Biochemist: The target is protein RnfH from Cereibacter sphaeroides.

Target sequence: MIVGVAYAKPTVQVWKHVDVPEGTSAREAIERSGLLAQFPEIDLEVNKVGIFGAICPLDRTLAEGDRVEIYRPIHPEAELLEKKR

Starting antibody Fv: VH: EVQLVQSGAEVKKPGASVKVSCKASGYTIIDYATHWVRQAPGQGLEWIGGINLLFGTTKYRQKFQGRVTMTADTSTSTVYMELSSLRSEDTAVYYCARSLGTLYPSFGHAAFGVWGQGTLVTVSS VL: DVQVTQSPSSLSASVGDRVTITCRSSQSLPEEYSEANFSWYLHKPGKAPQLLIYEASKRASGVPDRFSGSGSGTDFTLTISSLQPEDFATYYCMQAYEGIVTFGQGTKVEIK

In silico complex, binder last:
């Protein structure tokens, strides 16, 4: 099955298609994508992942056409600016 | 000011299509998800789908798959929803909504923080 | 697909009453993921919906502190600690699951 894996920051956006077996988890798809080697700052124990904006566990089994999004951890200063009250 | 301004009311015949626009101001539409939600008379809110320009994805509720298309024009800061093969049951107020937070951090983008004023679409036989 | 069941469908209350609205998701998620993807909205006729609570318990900007949200897993609650005349509205919960967004059926709050 074909799934997507995406990682984005303001200046760099990367989207990969990965051919994986049925039953493949979000973690496994990310590992197969090569994004961990391309972006050493990604740490799956810190970075949240999700599907179309909804965060999900790394062991979630993917379906055909799913795209796993790797989110950046929020820097404390950037979070404060975005949460302005 | 962050705002979403939608196109005006539409009257359509069954079998036609409608394309509703949602013009954004005060932010960059690439940085946020935009969703479409409708409310038919006497009914609750119903999510139709959304578009994420940053990741180049759309997601639609299954019942609209094949009838809905969501697109955007970044040069005019406008998001569109087109619904085809209209039926009387599609008579509703259609809202666009922006995610609360940006797509760069995951924080808050599963909630809808900014809403357009709504567009009434009437499908009359 | 996920179903989100909201109760009650309507209620009548007096100004100053404590009001509680509940939602139950058909899908069980670990607490972190259920809370992160859950929100509450207020909707008045002729107006756009308004975000009240995001991430199950966080108040959106400008929302009075009489509104509070709680819950995790499958069960979520919106509480209005002291109902005000402007709180006449229909309230909706919303959950995002696997990229699909589902609203509860709504709770119409009417003043006696």
């Amino acid at each position: 099955m074909i799934v997507g894996v995406a990682y984005a920051k303001p200046t760099v956006q990367v989207w990969k298609h990965v051919d994986v077996p049925e039953g493949t988890s979000a973690r496994e798809a990310i590992e197969r994508s090569g994004l961990l080697a391309q972006f050493p700052e990604i740490d799956l124990e810190v970075n949240k992942v999700g599907i179309f904006g909804a965060i999900c566990p790394l062991d979630r089994t993917l379906a055909e056409g799913d795209r796993v999004e790797i989110y950046r951890p929020i820097h404390p200063e950037a979070e404060l600016l975005e949460k302005k009250r | 000011e962050v705002q979403l301004v939608q196109s005006g009311a539409e009257v359509k015949k069954p079998g036609a299509s409608v394309k509703v626009s949602c013009k954004a101001s005060g932010y960059t539409i690439i940085d946020y998800a935009t969703h479409w939600v409708r409310q038919a008379p006497g009914q609750g809110l119903e999510w139709i789908g959304g578009i994420n320009l940053l990741f180049g994805t759309t997601k639609y509720r299954q019942k609209f798959q094949g009838r809905v298309t969501m697109t955007a024009d970044t040069s005019t800061s406008t998001v569109y929803m087109e619904l085809s093969s209209l039926r009387s049951e599609d008579t509703a107020v259609y809202y666009c909504a922006r995610s609360l937070g940006t797509l760069y951090p995951s924080f808050g983008h599963a909630a809808f923080g900014v809403w357009g004023q709504g567009t009434l679409v009437t499908v009359s036989s | 697909d996920v179903q989100v069941t909201q109760s009650p469908s309507s209620l009548s209350a007096s100004v100053g009453d404590r009001v509680t609205i509940t939602c139950r998701s058909s899908q069980s998620l670990p607490e972190e993921y259920s809370e992160a993807n859950f929100s509450w909205y207020l909707h008045k006729p002729g107006k756009a919906p308004q975000l009240l609570i995001y991430e199950a318990s966080k108040r959106a900007s400008g929302v009075p502190d009489r509104f509070s949200g709680s819950g995790s897993g499958t069960d979520f609650t919106l509480t209005i600690s002291s109902l005000q005349p402007e709180d006449f509205a229909t309230y909706y919960c919303m959950q995002a699951y696997e990229g699909i967004v589902t609203f509860g059926q709504g709770t119409k709050v009417e003043i006696k």

All structures and binding effects discussed here are computed, not measured.

With each chain numbered sequentially, the first trial is G to W at heavy position 50. What happens?

Structural biologist: It is expected to reduce affinity greatly. Heavy G50, in CDR-H2, only grazes the target's F52, and with tryptophan the complex cannot be modelled reliably. There is probably no room for so large a ring. The starting design remains the running best.

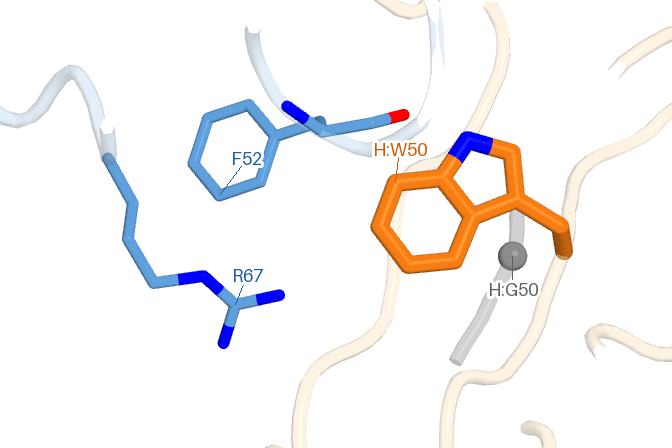
G to W at heavy position 50, with the old residue gray, the new one orange and target F52 and R67 blue. The close-ups each come from a single predicted structure, whose polar contacts are dashed; the discussion ignores those that don't recur across predictions.

Biochemist: What about P to Y at heavy position 105?

Structural biologist: This is expected to enhance affinity greatly, and it becomes the running best. The CDR-H3 proline only brushes target R72 and I74, whereas tyrosine rests against both and hydrogen bonds to R72. A broad ring with a polar tip seems well suited to an arginine beside a hydrophobic residue. Heavy S106 also gains contact with target K48.

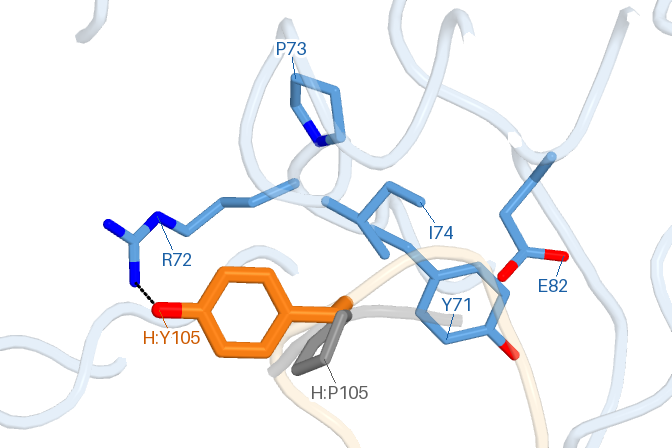
P to Y at heavy position 105, with target Y71, R72, P73 and I74.

Biochemist: Keeping that tyrosine, what comes of N to Q at heavy position 52 with L to I at heavy position 54?

Structural biologist: The pair is expected to enhance affinity slightly, and both are carried forward. Like asparagine, glutamine lies against target F52 and hydrogen bonds to E69, but the longer side chain also bonds to target R67. Isoleucine keeps leucine's contact with target Q13, though not with A8. This trial alone cannot divide the credit.

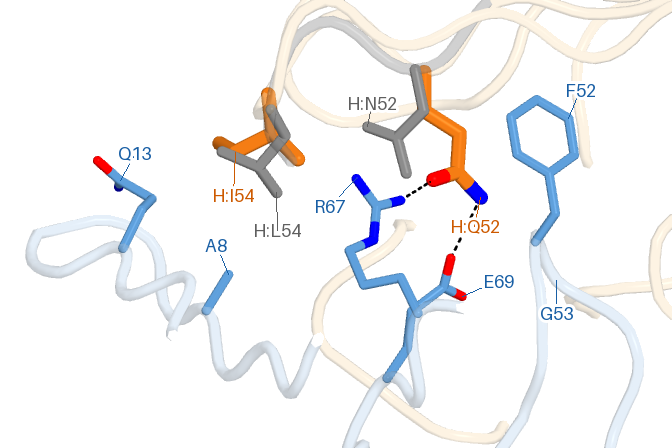
N to Q at heavy position 52 and L to I at heavy position 54, with target A8, Q13, F52, R67 and E69.

Biochemist: And Q to L at heavy position 52?

Structural biologist: Reduced affinity is expected, so glutamine stays. Leucine still meets target F52 but cannot make the hydrogen bonds to R67 and E69. That suggests the position needs a polar end to engage these charged target residues.

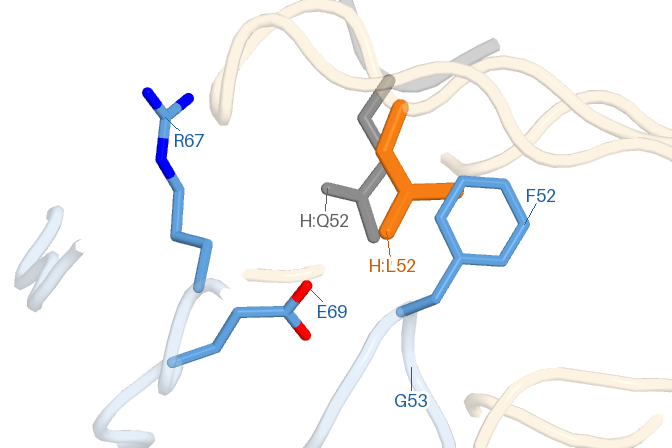
Q to L at heavy position 52, with target F52, R67 and E69.

Biochemist: How does N to L at light position 37 fare?

Structural biologist: It is expected to reduce affinity and is not kept. This CDR-L1 asparagine sits against target A54 and I55 and hydrogen bonds to the I55 backbone. Leucine, of similar size, preserves the packing without the bond, which probably accounts for the cost.

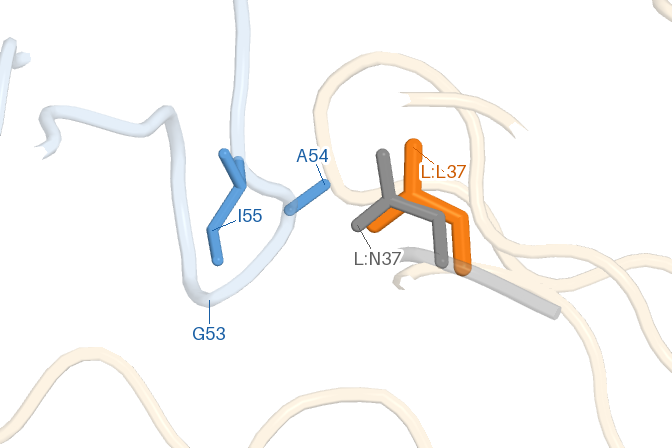
N to L at light position 37, with target G53, A54 and I55.

Biochemist: What does S to D at heavy position 106 do?

Structural biologist: The substitution is expected to reduce affinity. Serine nestles against target K48 and Y71 while its backbone hydrogen bonds to that of R72. Aspartate instead touches target A8 and forms a salt bridge with R72. The charge pairing apparently cannot replace the close backbone fit, and serine stays.

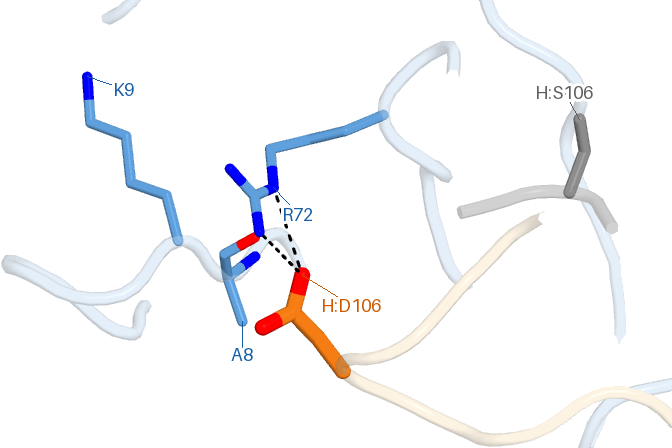
S to D at heavy position 106, with the old binder overlaid on the new pose beside target A8, K9 and R72.

Biochemist: And E to D at light position 98?

Structural biologist: Here enhanced affinity is expected, and aspartate joins the running best. Both acids form a salt bridge from CDR-L3 to target R60, though only glutamate also packs against it. The shorter chain may give up less flexibility on binding, but the contacts themselves don't explain the gain.

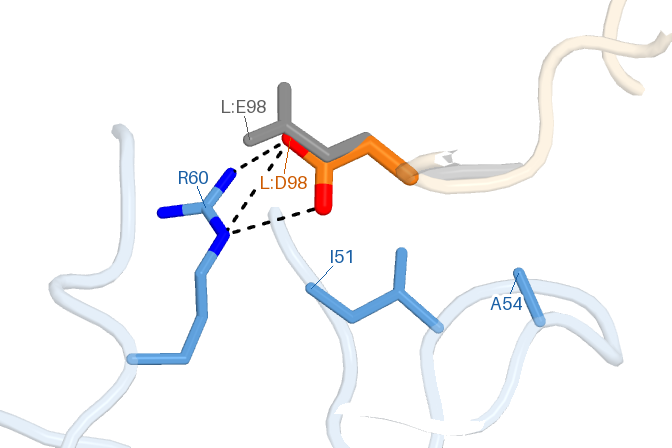
E to D at light position 98, with target I51, A54 and R60.

Biochemist: On that background, what about F to S at heavy position 107?

Structural biologist: That is expected to reduce affinity, so it is dropped. The phenylalanine in CDR-H3 spans target I74 and the helical residues E79, E82 and K83, while serine reaches only I74. Losing contact with the helix is a plausible cause.

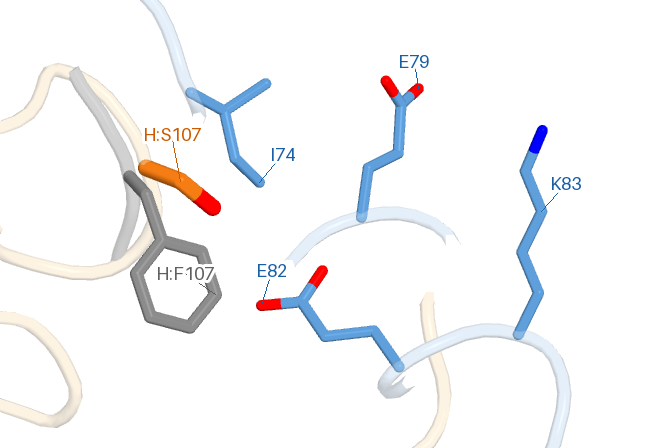
F to S at heavy position 107, with target I74, E79, E82 and K83.

Biochemist: What follows from N to S at light position 37?

Structural biologist: A large reduction in affinity is expected. Asparagine's packing against target A54 and I55 and its bond to the I55 backbone disappear, leaving no lasting contact. Serine is polar too, but seems too short to do the same job.

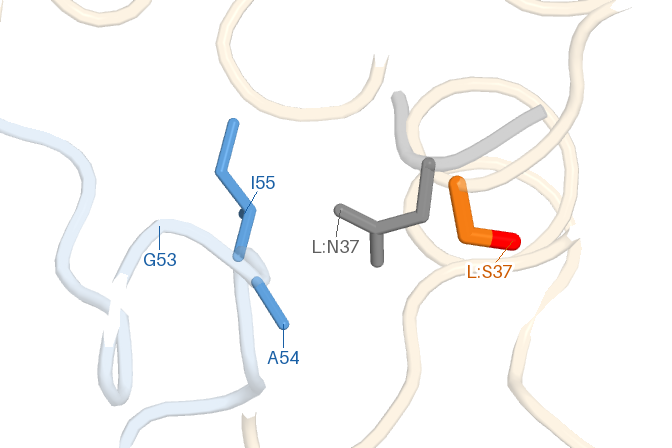
N to S at light position 37, with target G53, A54 and I55.

Biochemist: How about F to Y at heavy position 107?

Structural biologist: Affinity is expected to stay about the same, and the running best keeps phenylalanine. Tyrosine still covers target I74, E79 and E82, though no longer K83. Either ring appears to serve, with no net benefit from the hydroxyl.

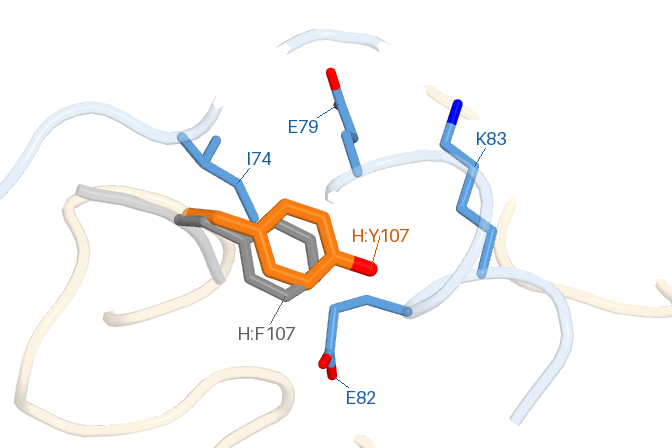
F to Y at heavy position 107, with target I74, E79, E82 and K83.

Biochemist: What does N to L at light position 37 do now that light D98 is present?

Structural biologist: It is expected to reduce affinity greatly. This time leucine holds none of asparagine's contacts with target A54 and I55, and the antibody shifts on the target. Heavy Q52 also loses target F52, R67 and E69, so light N37 may help position the whole interface.

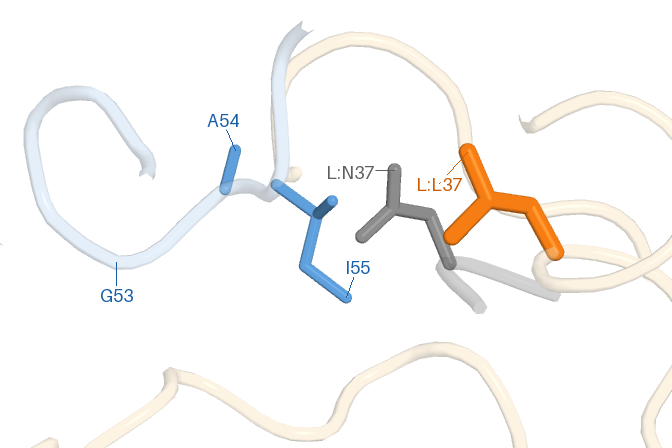
N to L at light position 37, with target G53, A54 and I55.

Biochemist: Suppose F to S at heavy position 107 comes with H to L at heavy position 109?

Structural biologist: Little change in affinity is expected, and neither is adopted. Serine gives up the ring's contacts with target I74 and E82, but here it hydrogen bonds to E79 and K83. Leucine lies against target G53 and Y71, as histidine does. Since the serine alone is unfavorable, leucine seems to compensate, perhaps by letting it reach the helix.

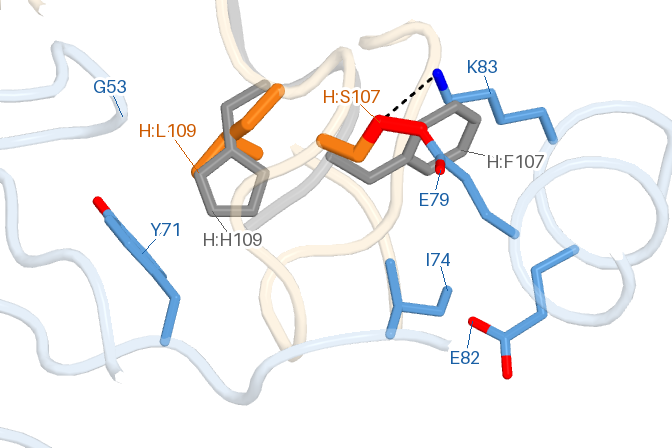
F to S at heavy position 107 and H to L at heavy position 109, with target G53, Y71, I74, E79 and K83.

Biochemist: And I to L at heavy position 54, restoring the starting residue?

Structural biologist: Going back is expected to reduce affinity, which supports keeping isoleucine in its own right. In this comparison both isomers touch target A8 and Q13, so their contacts don't explain the difference. Branching may influence the neighboring heavy F55, which leaves target Q13, V14 and W15 and picks up E69.

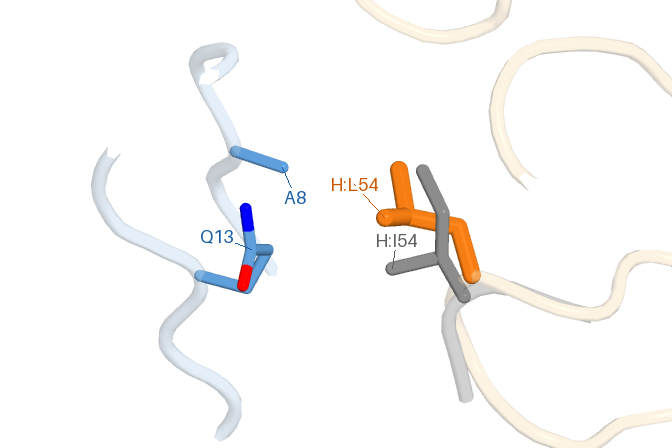
I to L at heavy position 54, with target A8 and Q13.

Biochemist: What is the effect of E to Q at light position 32?

Structural biologist: Expected affinity is essentially unchanged, and glutamate stays. In the running best it only skims target K48, and glutamine does likewise. The negative charge seems to contribute little in so marginal a contact.

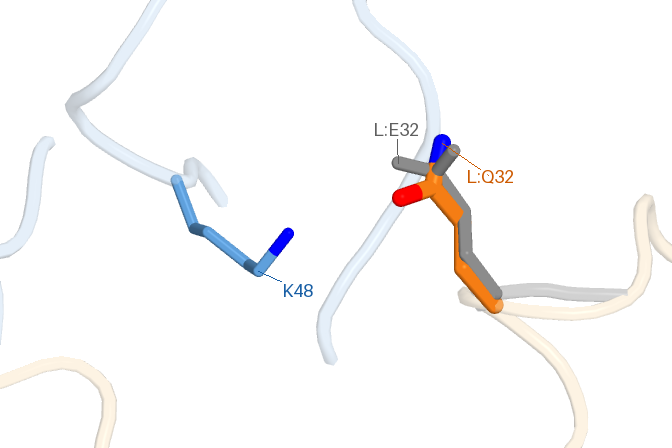
E to Q at light position 32, with target K48.

Biochemist: What about H to I at heavy position 35 together with T to D at heavy position 57?

Structural biologist: Together they are expected to reduce affinity greatly. Histidine's faint contact with target F52 vanishes with isoleucine. Threonine lies against target W15 and R67 and hydrogen bonds to R67; aspartate keeps that packing, adds target F52 and forms a salt bridge with R67. That looks attractive locally, but heavy Q52 loses its bond to target E69. Neither substitution can be blamed separately, and both are discarded.

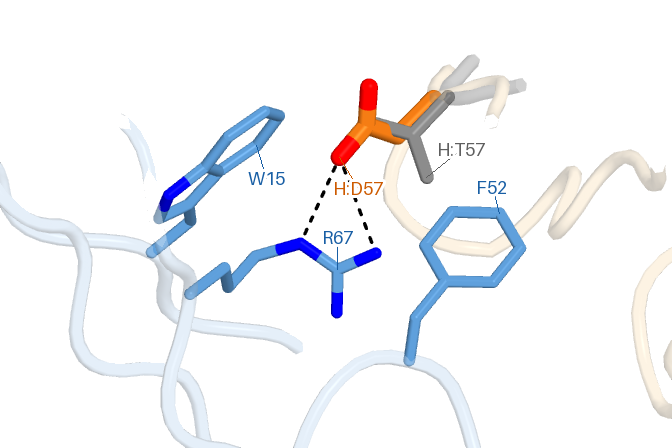
T to D at heavy position 57, with target W15, F52 and R67.

Biochemist: How does G to L at heavy position 50 turn out?

Structural biologist: It is expected to reduce affinity, though with some doubt, and glycine stays. Leucine engages target F52 no more than glycine does, while heavy Q52 loses its contact with that ring. As with tryptophan, added bulk may crowd this spot.

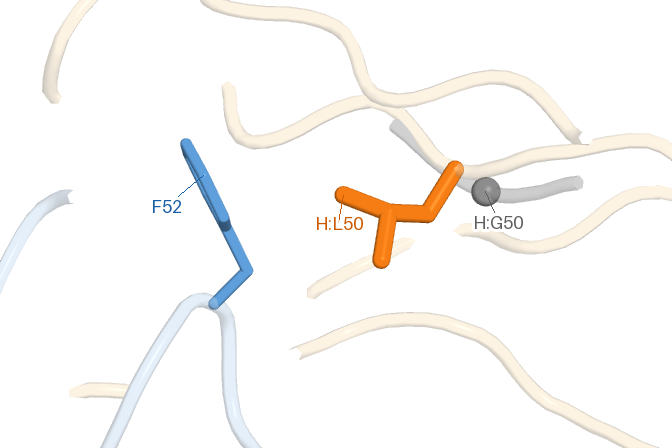
G to L at heavy position 50, with target F52.

Biochemist: And Y to Q at heavy position 105?

Structural biologist: Glutamine is expected to reduce affinity, so tyrosine remains. The packing against target R72 and I74 and the hydrogen bond to R72 give way to contacts with target P76 and E79. Taken with the proline result, this suggests that the aromatic ring helps seat the residue.

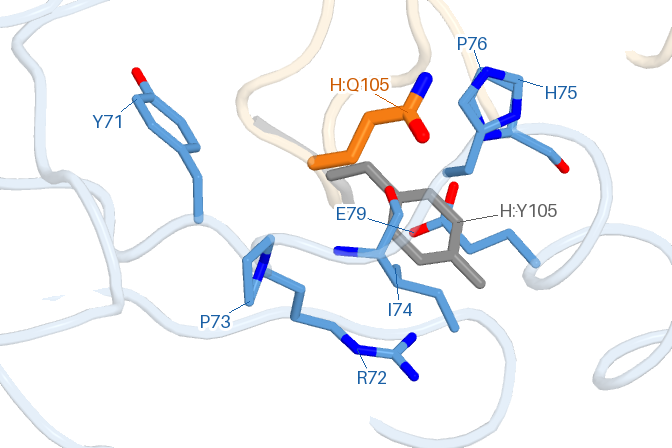
Y to Q at heavy position 105, with target R72, I74, P76 and E79.

Biochemist: What happens with Q to G at heavy position 52 plus N to Q at light position 37?

Structural biologist: Greatly reduced affinity is expected. Glycine forfeits the hydrogen bonds to target R67 and E69 and hardly reaches F52. The light-chain glutamine preserves asparagine's contacts with target A54 and I55, including the backbone bond. That points toward the glycine, but the paired trial cannot show that light Q37 is harmless.

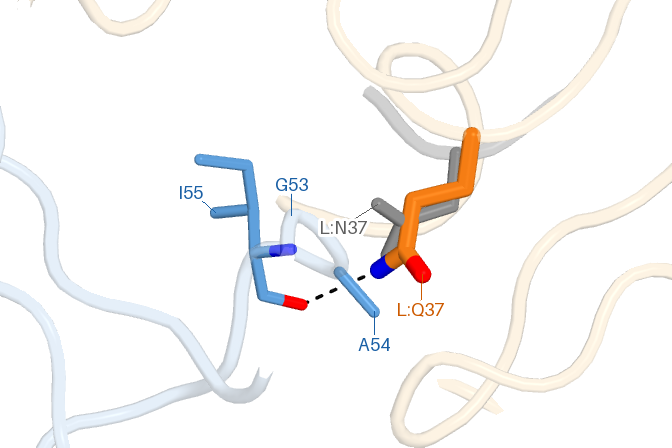
N to Q at light position 37, with target G53, A54 and I55.

Biochemist: And R to E at heavy position 98 with N to Y at light position 37?

Structural biologist: This combination is expected to reduce affinity greatly and is not kept. Arginine's hydrogen bond to the backbone of target R85 is lost, as is asparagine's hold on target A54 and I55, and neither replacement finds a stable partner. The antibody shifts, separating heavy Q52 from target F52, R67 and E69. The charge reversal, the bulky ring or both could be responsible.

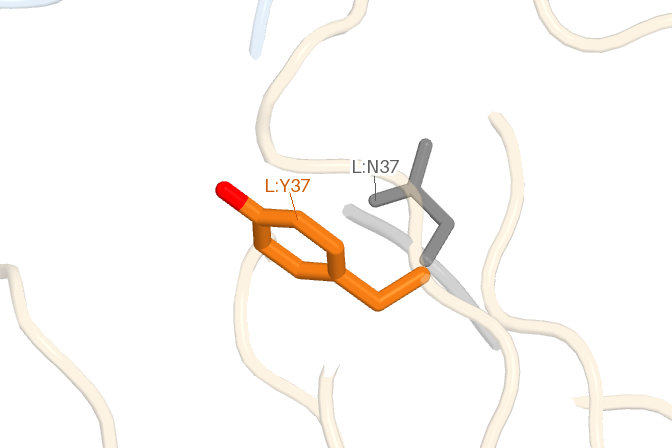
N to Y at light position 37, with the old binder overlaid on the new pose and no target residue near enough to draw.

Biochemist: Which design is best overall?

Structural biologist: The one combining N to Q at heavy position 52, L to I at heavy position 54, P to Y at heavy position 105 and E to D at light position 98. Together these are expected to enhance affinity greatly over the start, and the interface is predicted with confidence.

Its sequence is: VH: EVQLVQSGAEVKKPGASVKVSCKASGYTIIDYATHWVRQAPGQGLEWIGGIQLIFGTTKYRQKFQGRVTMTADTSTSTVYMELSSLRSEDTAVYYCARSLGTLYYSFGHAAFGVWGQGTLVTVSS VL: DVQVTQSPSSLSASVGDRVTITCRSSQSLPEEYSEANFSWYLHKPGKAPQLLIYEASKRASGVPDRFSGSGSGTDFTLTISSLQPEDFATYYCMQAYDGIVTFGQGTKVEIK

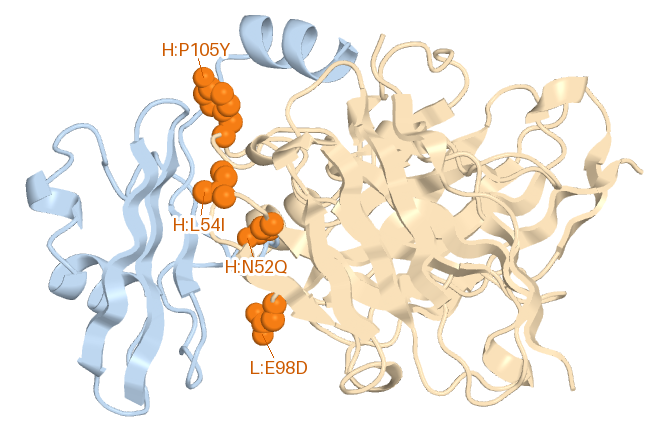
The whole final complex, with the target pale blue, the binder pale orange and side chains that differ from the start as orange spheres.

Biochemist: So what does this target want from a binder?

Structural biologist: In CDR-H3, the predictions favor tyrosine at heavy 105 against target R72 and I74, and a small serine at heavy 106 along the R72 backbone. At heavy 107 they favor either phenylalanine or tyrosine against the target helix, with serine matching them only alongside leucine at heavy 109.

In CDR-H2, they favor glutamine at heavy 52 to bridge target R67 and E69, and isoleucine at heavy 54, beside the heavy F55 ring that covers the target's strands. On the light chain, they favor asparagine at 37 to bond with the backbone of target I55, and a short acid at 98 facing target R60.

They argue against bulk at heavy 50, leucine at heavy 52, and leucine or serine at light 37. A new salt bridge is not enough by itself either: the designs with aspartate at heavy 57 or 106 gain one, yet lose existing hydrogen bonds and have lower predicted affinity.